# Side-chain replacements in a minibinder for a YHS domain protein

The target, a YHS domain protein from Bacteroidota: MKLSLIMLLGAVALAAGKVWPETSAENTAATEQTENPRLKHFRLNKDHVAIDGYDPVSYFKGGPKKGKSEFSYEYEGVIYRFSNADNMRLFKDSPGHYEPAWGGWCGHAMAVRGEKVEINPECYKIINGRNVLFFKTFYANALSNWEKEIKKTPENTLMEQGDRFWTKTLAQ

The starting minibinder, 79 residues long: QDLEDLTNEQFISHFKIIVYNYRDFREEGGESDPEELRQFQEFAQLFKEEAMRRLREDDGDDAEEFARKFEELMRLYLQ

A model of the two together, with the target as the first chain:
């Protein structure tokens, strides 16, 4: 039983002779579908799952763990998976604390060049309470590049640069 | 991970990282480390071989852009 009641209510509002159509669910739904910058810019799979399904809370509690499909939660369009119910509850209480920096894109590429680069969910650093993820393959390690960079540029300066690039990315 | 499985966009993104890392390695005087130099040469050769395969076989819409970007990165690598 999935008949929509919304169509009936909309017709009644127009009959009243005053303009109420601006509160229609159509405008709200269309706006949300086409204008969500998080879905456009976050590093997500085809099902909108972040961090390759790794538990965003686990990074703060002993290291990255794969989440399970039965512990899934949608936060502002982005789907997170958790390794247990406690971690899912912790995320729900403070999502901004546990989300990865810069949409889950590589921290070195974002902070240095403002570019979106893939990550390895096992390659990360917690910086000022934030989870920063890095590209890593057998031929390259962006966390190693980050550690070299911070010998020349203060780590907080790189974090501020990354935040500025990410703000610009979200506006596009 | 197999290079053949990367999209053209991913391939260019990954190779760009290798090229930048190699140039930083050279700026730091690293070419005196023969093992690390050999590793860079091996990785570059792997990317070059796969790129040549794509250039022979790919006539899709993004093939010209791939060729241009790869050629630019190879030029930077060889500098």
């Amino acid at each position: 039983m999935k008949l929509s009641l919304i169509m009936l209510l909309g017709a009644v509002a127009l009959a009243a002779g005053k303009v109420w159509p601006e509160t229609s669910a159509e405008n709200t739904a269309a706006t949300e579908q086409t204008e969500n910058p998080r879905l456009k810019h976050f590093r997500l799979n085809k099902d909108h799952v972040a961090i390759d399904g790794y538990d965003p809370v686990s990074y703060f509690k002993g290291g990255p763990k794969k989440g399970k499909s039965e512990f899934s939660y949608e936060y502002e369009g982005v789907i997170y998976r958790f390794s247990n119910a406690d971690n899912m509850r912790l995320f729900k209480d403070s999502p901004g604390h546990y989300e990865p920096a810069w949409g889950g894109w590589c921290g070195h590429a974002m902070a240095v060049r403002g570019e979106k680069v893939e990550i390895n969910p096992e390659c990360y650093k917690i910086i000022n309470g934030r989870n920063v993820l890095f590209f890593k393959t057998f031929y390259a390690n962006a966390l190693s590049n980050w550690e070299k960079e911070i010998k020349k540029t203060p780590e907080n300066t790189l974090m501020e640069q990354g935040d500025r690039f990410w703000t610009k990315t979200l506006a596009q | 991970q197999d290079l053949e499985d990367l999209t053209n966009e991913q391939f260019i993104s990954h190779f760009k990282i290798i090229v930048y890392n190699y140039r930083d390695f050279r700026e730091e005087g690293g070419e005196s480390d023969p093992e690390e130099l050999r590793q860079f040469q091996e990785f570059a050769q792997l990317f070059k071989e796969e790129a040549m395969r794509r250039l022979r076989e790919d006539d899709g819409d993004d093939a010209e852009e791939f060729a241009r970007k790869f050629e630019e990165l190879m030029r930077l690598y060889l500098q």

The site on the target combines helical residues (Arg113, Asn145, Lys148, Lys152) with loop residues (Glu115, Val117, Glu118, Phe135, Thr137, Phe138, Tyr139, Ala140). The binder faces it mainly with helices 1 and 2. All structures and binding changes here come from a computational model that scores predicted interfaces, and none is measured. Each round alters the baseline, the best design so far.

## Round 1: S13T, I18L, N21Y

Q: What do S13T, I18L and N21Y do together in helix 1?

A: They score far below the baseline, with no reliable binding pose. Beforehand, binder Ser13 grazes target Val117, Ile18 rests against target Tyr139, and Asn21 hydrogen-bonds to target Asn145. A bulky tyrosine may be unable to keep that bond, but the three effects cannot be separated.

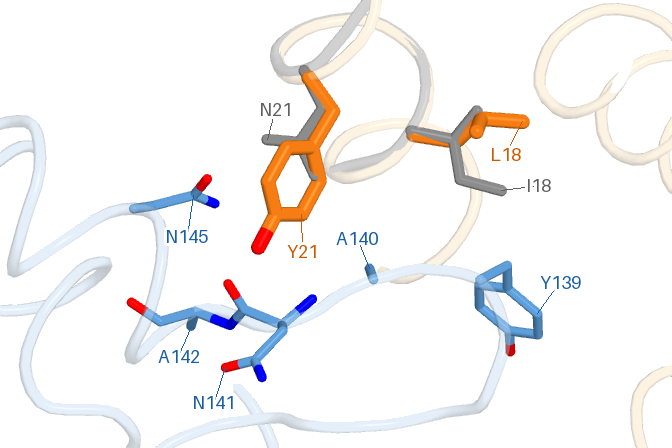
N21Y and I18L, laid onto the earlier pose near target Tyr139, Ala140 and Asn145, with old side chains gray, new ones orange and target residues blue. Only one of the repeated predictions is pictured each time, with dashes for its possible hydrogen bonds; the text follows the consensus of the predictions, so the two can differ.

## Round 2: I17V

Q: How does I17V fare in the starting design?

A: It is predicted to be severely damaging. Binder Ile17, in helix 1, packs against target Phe135, while the valine variant cannot be placed with confidence. Losing a methyl group may loosen the packing, though that hardly explains so large a drop.

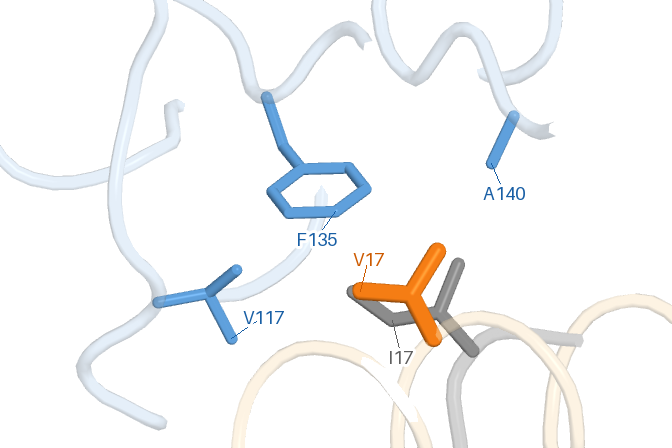
I17V beside target Val117, Phe135 and Ala140.

## Round 3: F11L

Q: What follows from F11L in helix 1?

A: This replacement is expected to reduce affinity sharply, and no dependable pose emerges. Binder Phe11 has no lasting contact with the target, so the interface offers no explanation. Its ring might support the binder's own fold.

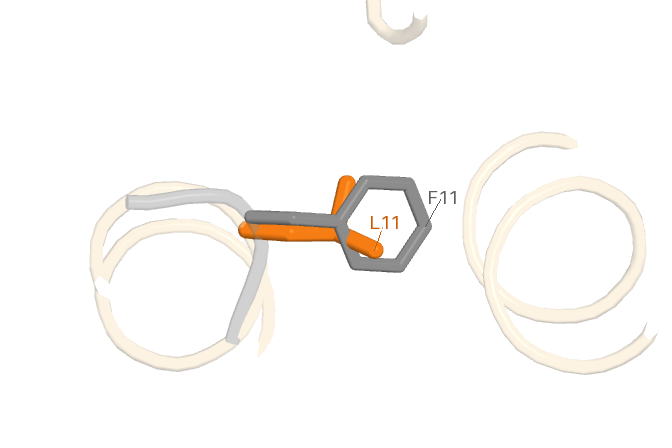
F11L, with no target residue near enough to be drawn.

## Round 4: S13Y, K16R, I17Q, N21S

Q: Does helix 1 accept S13Y, K16R, I17Q and N21S?

A: The set scores far below the baseline and leaves the pose uncertain. Binder Lys16 originally forms a salt bridge with target Glu115, close to the positive Arg113. Arginine keeps that charge, but glutamine at 17 brings a polar group to a position facing target Phe135. Tyrosine adds bulk at 13, and serine may be too short to reach target Asn145. Any of these could contribute.

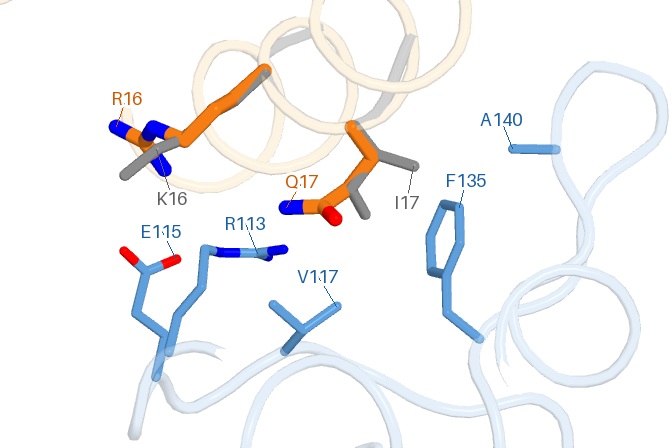
I17Q and K16R, laid onto the earlier pose near target Arg113, Glu115, Val117 and Phe135.

## Round 5: L3V, Y20H, E28G, F47L

Q: What is the effect of L3V, Y20H, E28G and F47L?

A: Heavy damage is predicted, with no trustworthy pose. In the baseline, binder Leu3 (loop) and Phe47 (helix 2) touch target Tyr139, Tyr20 lies against target Arg113, and Glu28 pairs with target Lys148. Every replacement shrinks a contacting side chain, and glycine also removes a charge and tends to weaken helices, so the losses may add up.

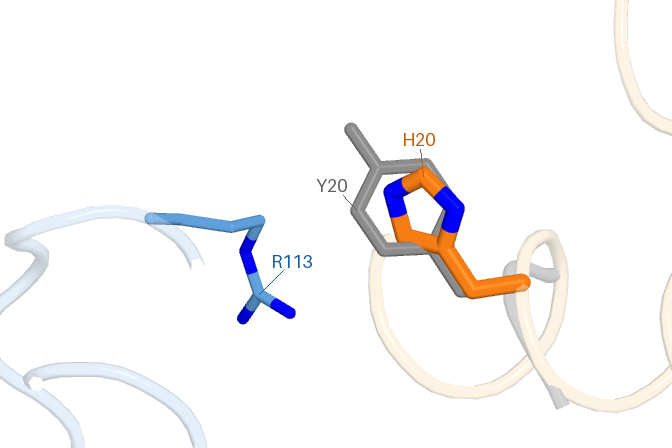
Y20H, laid onto the earlier pose beside target Arg113.

## Round 6: R38Q, L46M, F66L

Q: How do R38Q and L46M in helix 2 combine with F66L in helix 3?

A: They score above the baseline, and this variant takes its place. Binder Leu46 has no steady target contact, whereas Met46 packs against target Phe138 and Tyr139. Methionine's long, flexible side chain suits aromatic surfaces. The pose also shifts, and binder Gln10 gains a hydrogen bond to target Glu118. Positions 38 and 66 stay out of steady contact but could act through the fold, so Met46 cannot take sole credit.

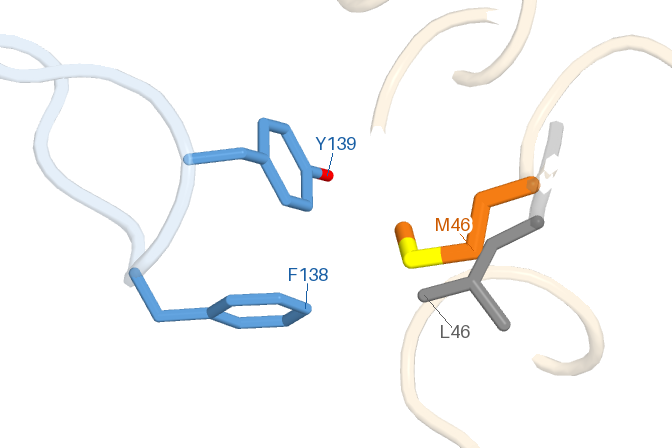
L46M beside target Phe138 and Tyr139.

## Round 7: F43I

Q: What happens with F43I in helix 2?

A: It is predicted to be tolerated, scoring about level with the baseline, which stays. Binder Phe43 touches target Phe138 and Tyr139, while isoleucine reaches only Tyr139. Binder Gln10 also loses its bond to target Glu118. A hydrophobic side chain against Tyr139 seems sufficient here.

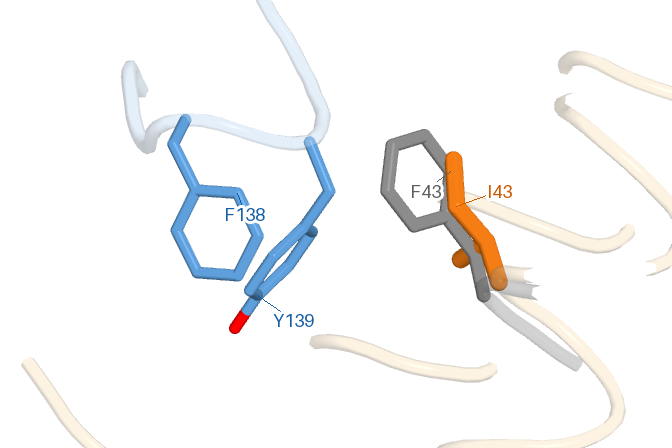
F43I beside target Phe138 and Tyr139.

## Round 8: S13Y, Y20D, E28Y, F43I

Q: And if S13Y, Y20D and E28Y accompany F43I?

A: The variant is expected to reduce affinity greatly and has no credible pose. Since F43I alone changes little, suspicion falls on the helix 1 replacements. Tyrosine may crowd position 13 near target Val117, aspartate removes the ring lying on target Arg113, and E28Y gives up the charge that pairs with target Lys148 and Lys152 in this baseline.

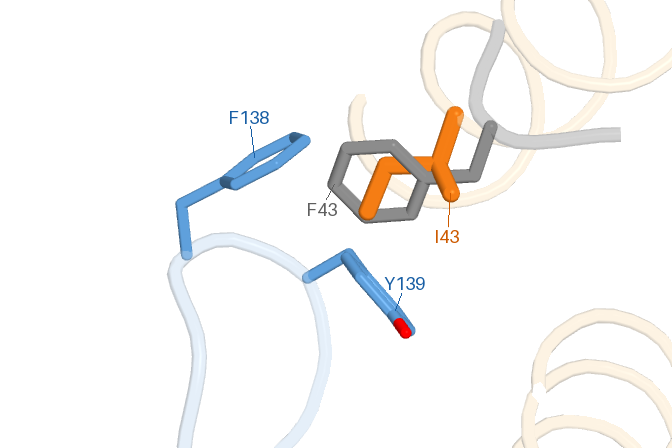
F43I beside target Phe138 and Tyr139.

## Round 9: H14W, F43L, F47Y

Q: Where do H14W, F43L and F47Y leave the design?

A: It scores far below the baseline, with its placement unresolved. Binder His14, in helix 1, hydrogen-bonds to target Glu118 and Tyr139 and packs against Phe135. The larger tryptophan probably cannot reproduce this arrangement. However, positions 43 and 47 also touch target Tyr139, so their changes may share the blame.

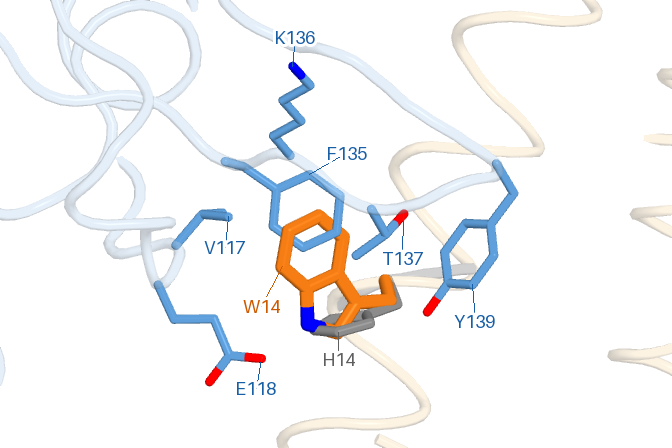
H14W, laid onto the earlier pose near target Glu118, Phe135 and Tyr139.

## Round 10: I17V, R26K, S32Q, M46L

Q: What comes of I17V, R26K, S32Q and M46L?

A: The combination is predicted to be highly damaging, and no convincing pose is found. In the baseline, binder Ile17 contacts target Val117 and Phe135, and Met46 contacts target Phe138 and Tyr139. Altering both could loosen the two helices at once. Binder Arg26 (helix 1) and Ser32 (loop) have no steady target partners, and their role is unclear.

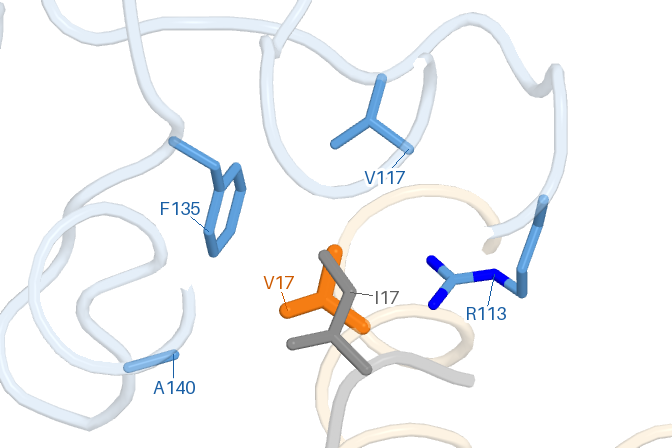
I17V near target Arg113, Val117, Phe135 and Ala140.

## Round 11: L6D

Q: How does L6D, in the binder's opening loop, perform?

A: It scores far below the baseline and yields no reliable pose. Binder Leu6 only brushes target Tyr139, too little to explain the drop. Aspartate may be costly beside that ring and the nearby negative Glu118, or it may disturb the binder's own packing.

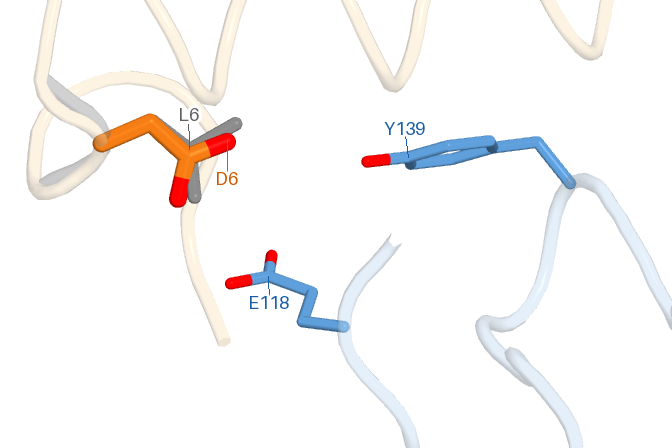
L6D, laid onto the earlier pose near target Glu118 and Tyr139.

## Round 12: Y20R

Q: What does Y20R change in helix 1?

A: It is expected to reduce affinity. Like tyrosine, binder Arg20 packs against target Arg113, and it adds a salt bridge to target Glu115. But it also puts two positive charges close together, and binder Gln10 loses its bond to target Glu118. Repulsion and the loss of the ring plausibly outweigh the new bridge.

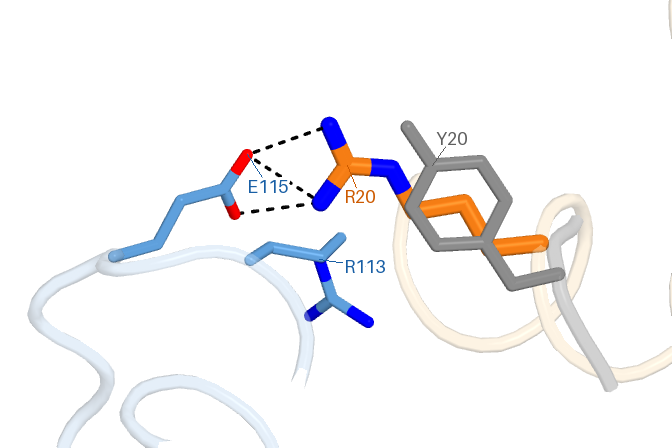
Y20R beside target Arg113 and Glu115.

## Round 13: S13T, N21D, M46L, M52E

Q: How do S13T, N21D, M46L and M52E compare with the baseline?

A: Together they are predicted to be tolerated, with no clear gain, and are not kept. In a shifted pose, the added methyl of binder Thr13 allows packing against target Val117, and Asp21 preserves the hydrogen bond to target Asn145. Leu46 loses methionine's aromatic contacts, and Gln10 loses its bond to target Glu118. Position 52, in helix 2, has no steady contact either way. Gains and losses may cancel.

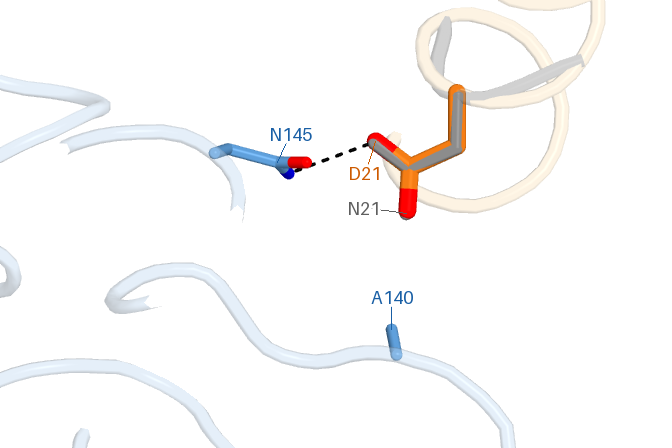
N21D near target Ala140 and Asn145, with the old binder laid onto the new pose.

## Round 14: I18V

Q: What results from I18V in helix 1?

A: It is predicted to be advantageous and becomes the baseline. Binder Val18 packs against target Tyr139, as isoleucine does, and the pose shifts. The contacts alone do not explain the gain, though a shorter hydrophobic side chain may let the helix settle more comfortably against the ring.

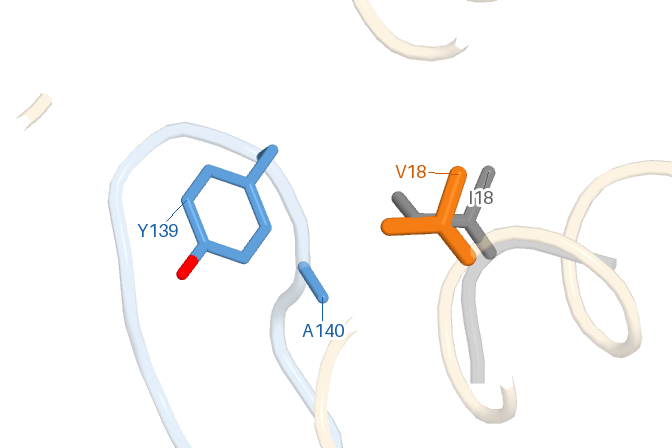
I18V beside target Tyr139 and Ala140.

## Round 15: I17V

Q: How does I17V fare with Val18 in place?

A: It scores about level with the baseline, which is retained. Binder Val17 keeps isoleucine's contacts with target Val117 and Phe135. The pose moves, and binder Glu28 gains a salt bridge to target Lys152. The contrast with rounds 2 and 10 suggests that the effect of valine depends on the surrounding sequence and pose.

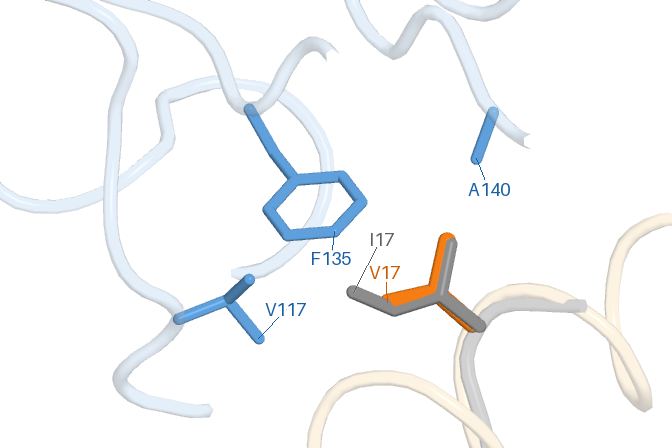
I17V beside target Val117, Phe135 and Ala140.

## Round 16: Y20T

Q: What about Y20T in helix 1?

A: This replacement scores below the baseline. Binder Thr20 scarcely reaches target Arg113, and in the shifted pose binder Ile17 loses contact with target Val117. Together with Y20R, this suggests that the position prefers a broad, uncharged ring, which can lie against arginine's flat charged group.

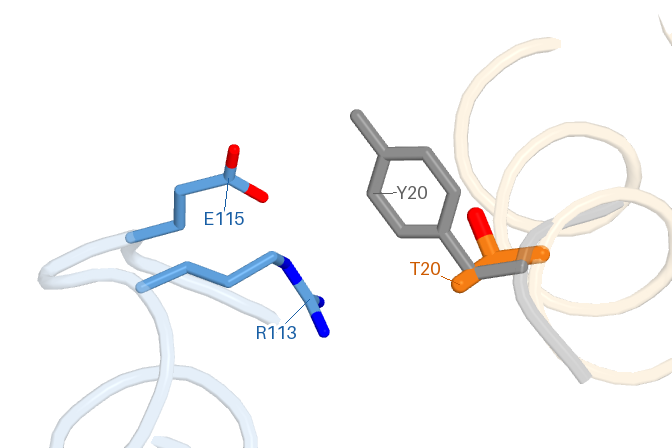
Y20T near target Arg113 and Glu115.

## Round 17: S13T, I17V, E27R, E28D

Q: What do S13T, I17V, E27R and E28D do together in helix 1?

A: They are expected to enhance affinity and are all kept. Binder Thr13 packs against target Val117, which serine only grazes, and Val17 retains contact with target Val117 and Phe135. Binder Glu28 is at the edge of contact with target Lys148 and Lys152, whereas Asp28 forms a salt bridge to Lys152. Position 27 has no steady partner before or after. I17V alone is neutral on this baseline, so the gain probably involves the other replacements, though none is isolated.

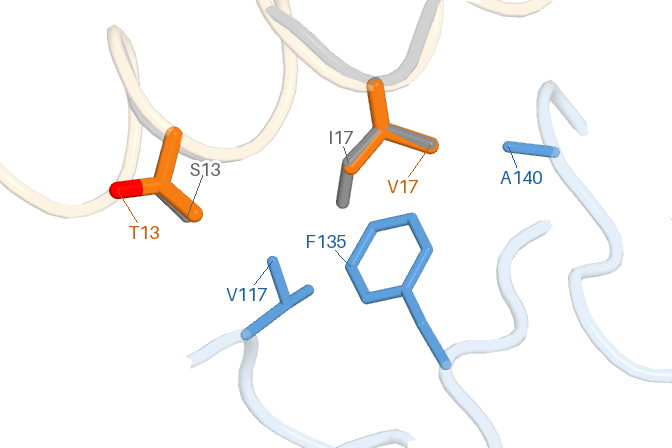
I17V and S13T near target Val117, Phe135 and Ala140, with the old binder laid onto the new pose.

## The final design

The best design is that of round 17, carrying S13T, I17V, I18V, E27R, E28D, R38Q, L46M and F66L. It scores far above the start, and its interface is predicted with confidence.

Its sequence: QDLEDLTNEQFITHFKVVVYNYRDFRRDGGESDPEELQQFQEFAQMFKEEAMRRLREDDGDDAEELARKFEELMRLYLQ

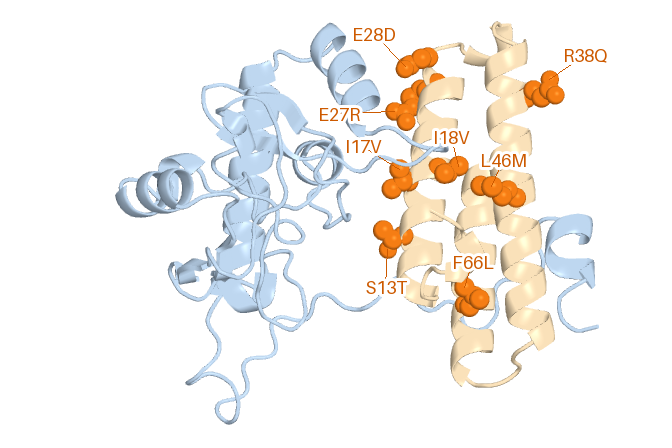
The whole final complex, with the target pale blue, the binder pale orange and side chains that differ from the start as orange spheres.

## What this target wants from a binder

The predictions favor a hydrophobic surround for target Tyr139, supplied by binder Leu3, Val18, Phe43, Met46 and Phe47, with Phe43 and Met46 also reaching target Phe138. Valine is preferred to isoleucine at 18, and isoleucine is tolerated at 43. Binder His14 adds hydrogen bonds to target Glu118 and Tyr139. The target's Val117 and Phe135 suit compact, branched side chains: threonine at 13 and isoleucine or, in the right background, valine at 17.

Around this core, the favored design places tyrosine at 20 against target Arg113, lysine at 16 by Glu115, a small hydrogen-bonding side chain at 21 by Asn145, and an acidic one at 28 by Lys152.

The predictions argue against arginine or threonine at 20, aspartate at 6 and leucine at 11, even though the last two positions make little or no target contact. Bulky aromatics at 13, 14 and 21, and loss of the charge at 28, also look unfavorable, but that evidence comes only from combined replacements.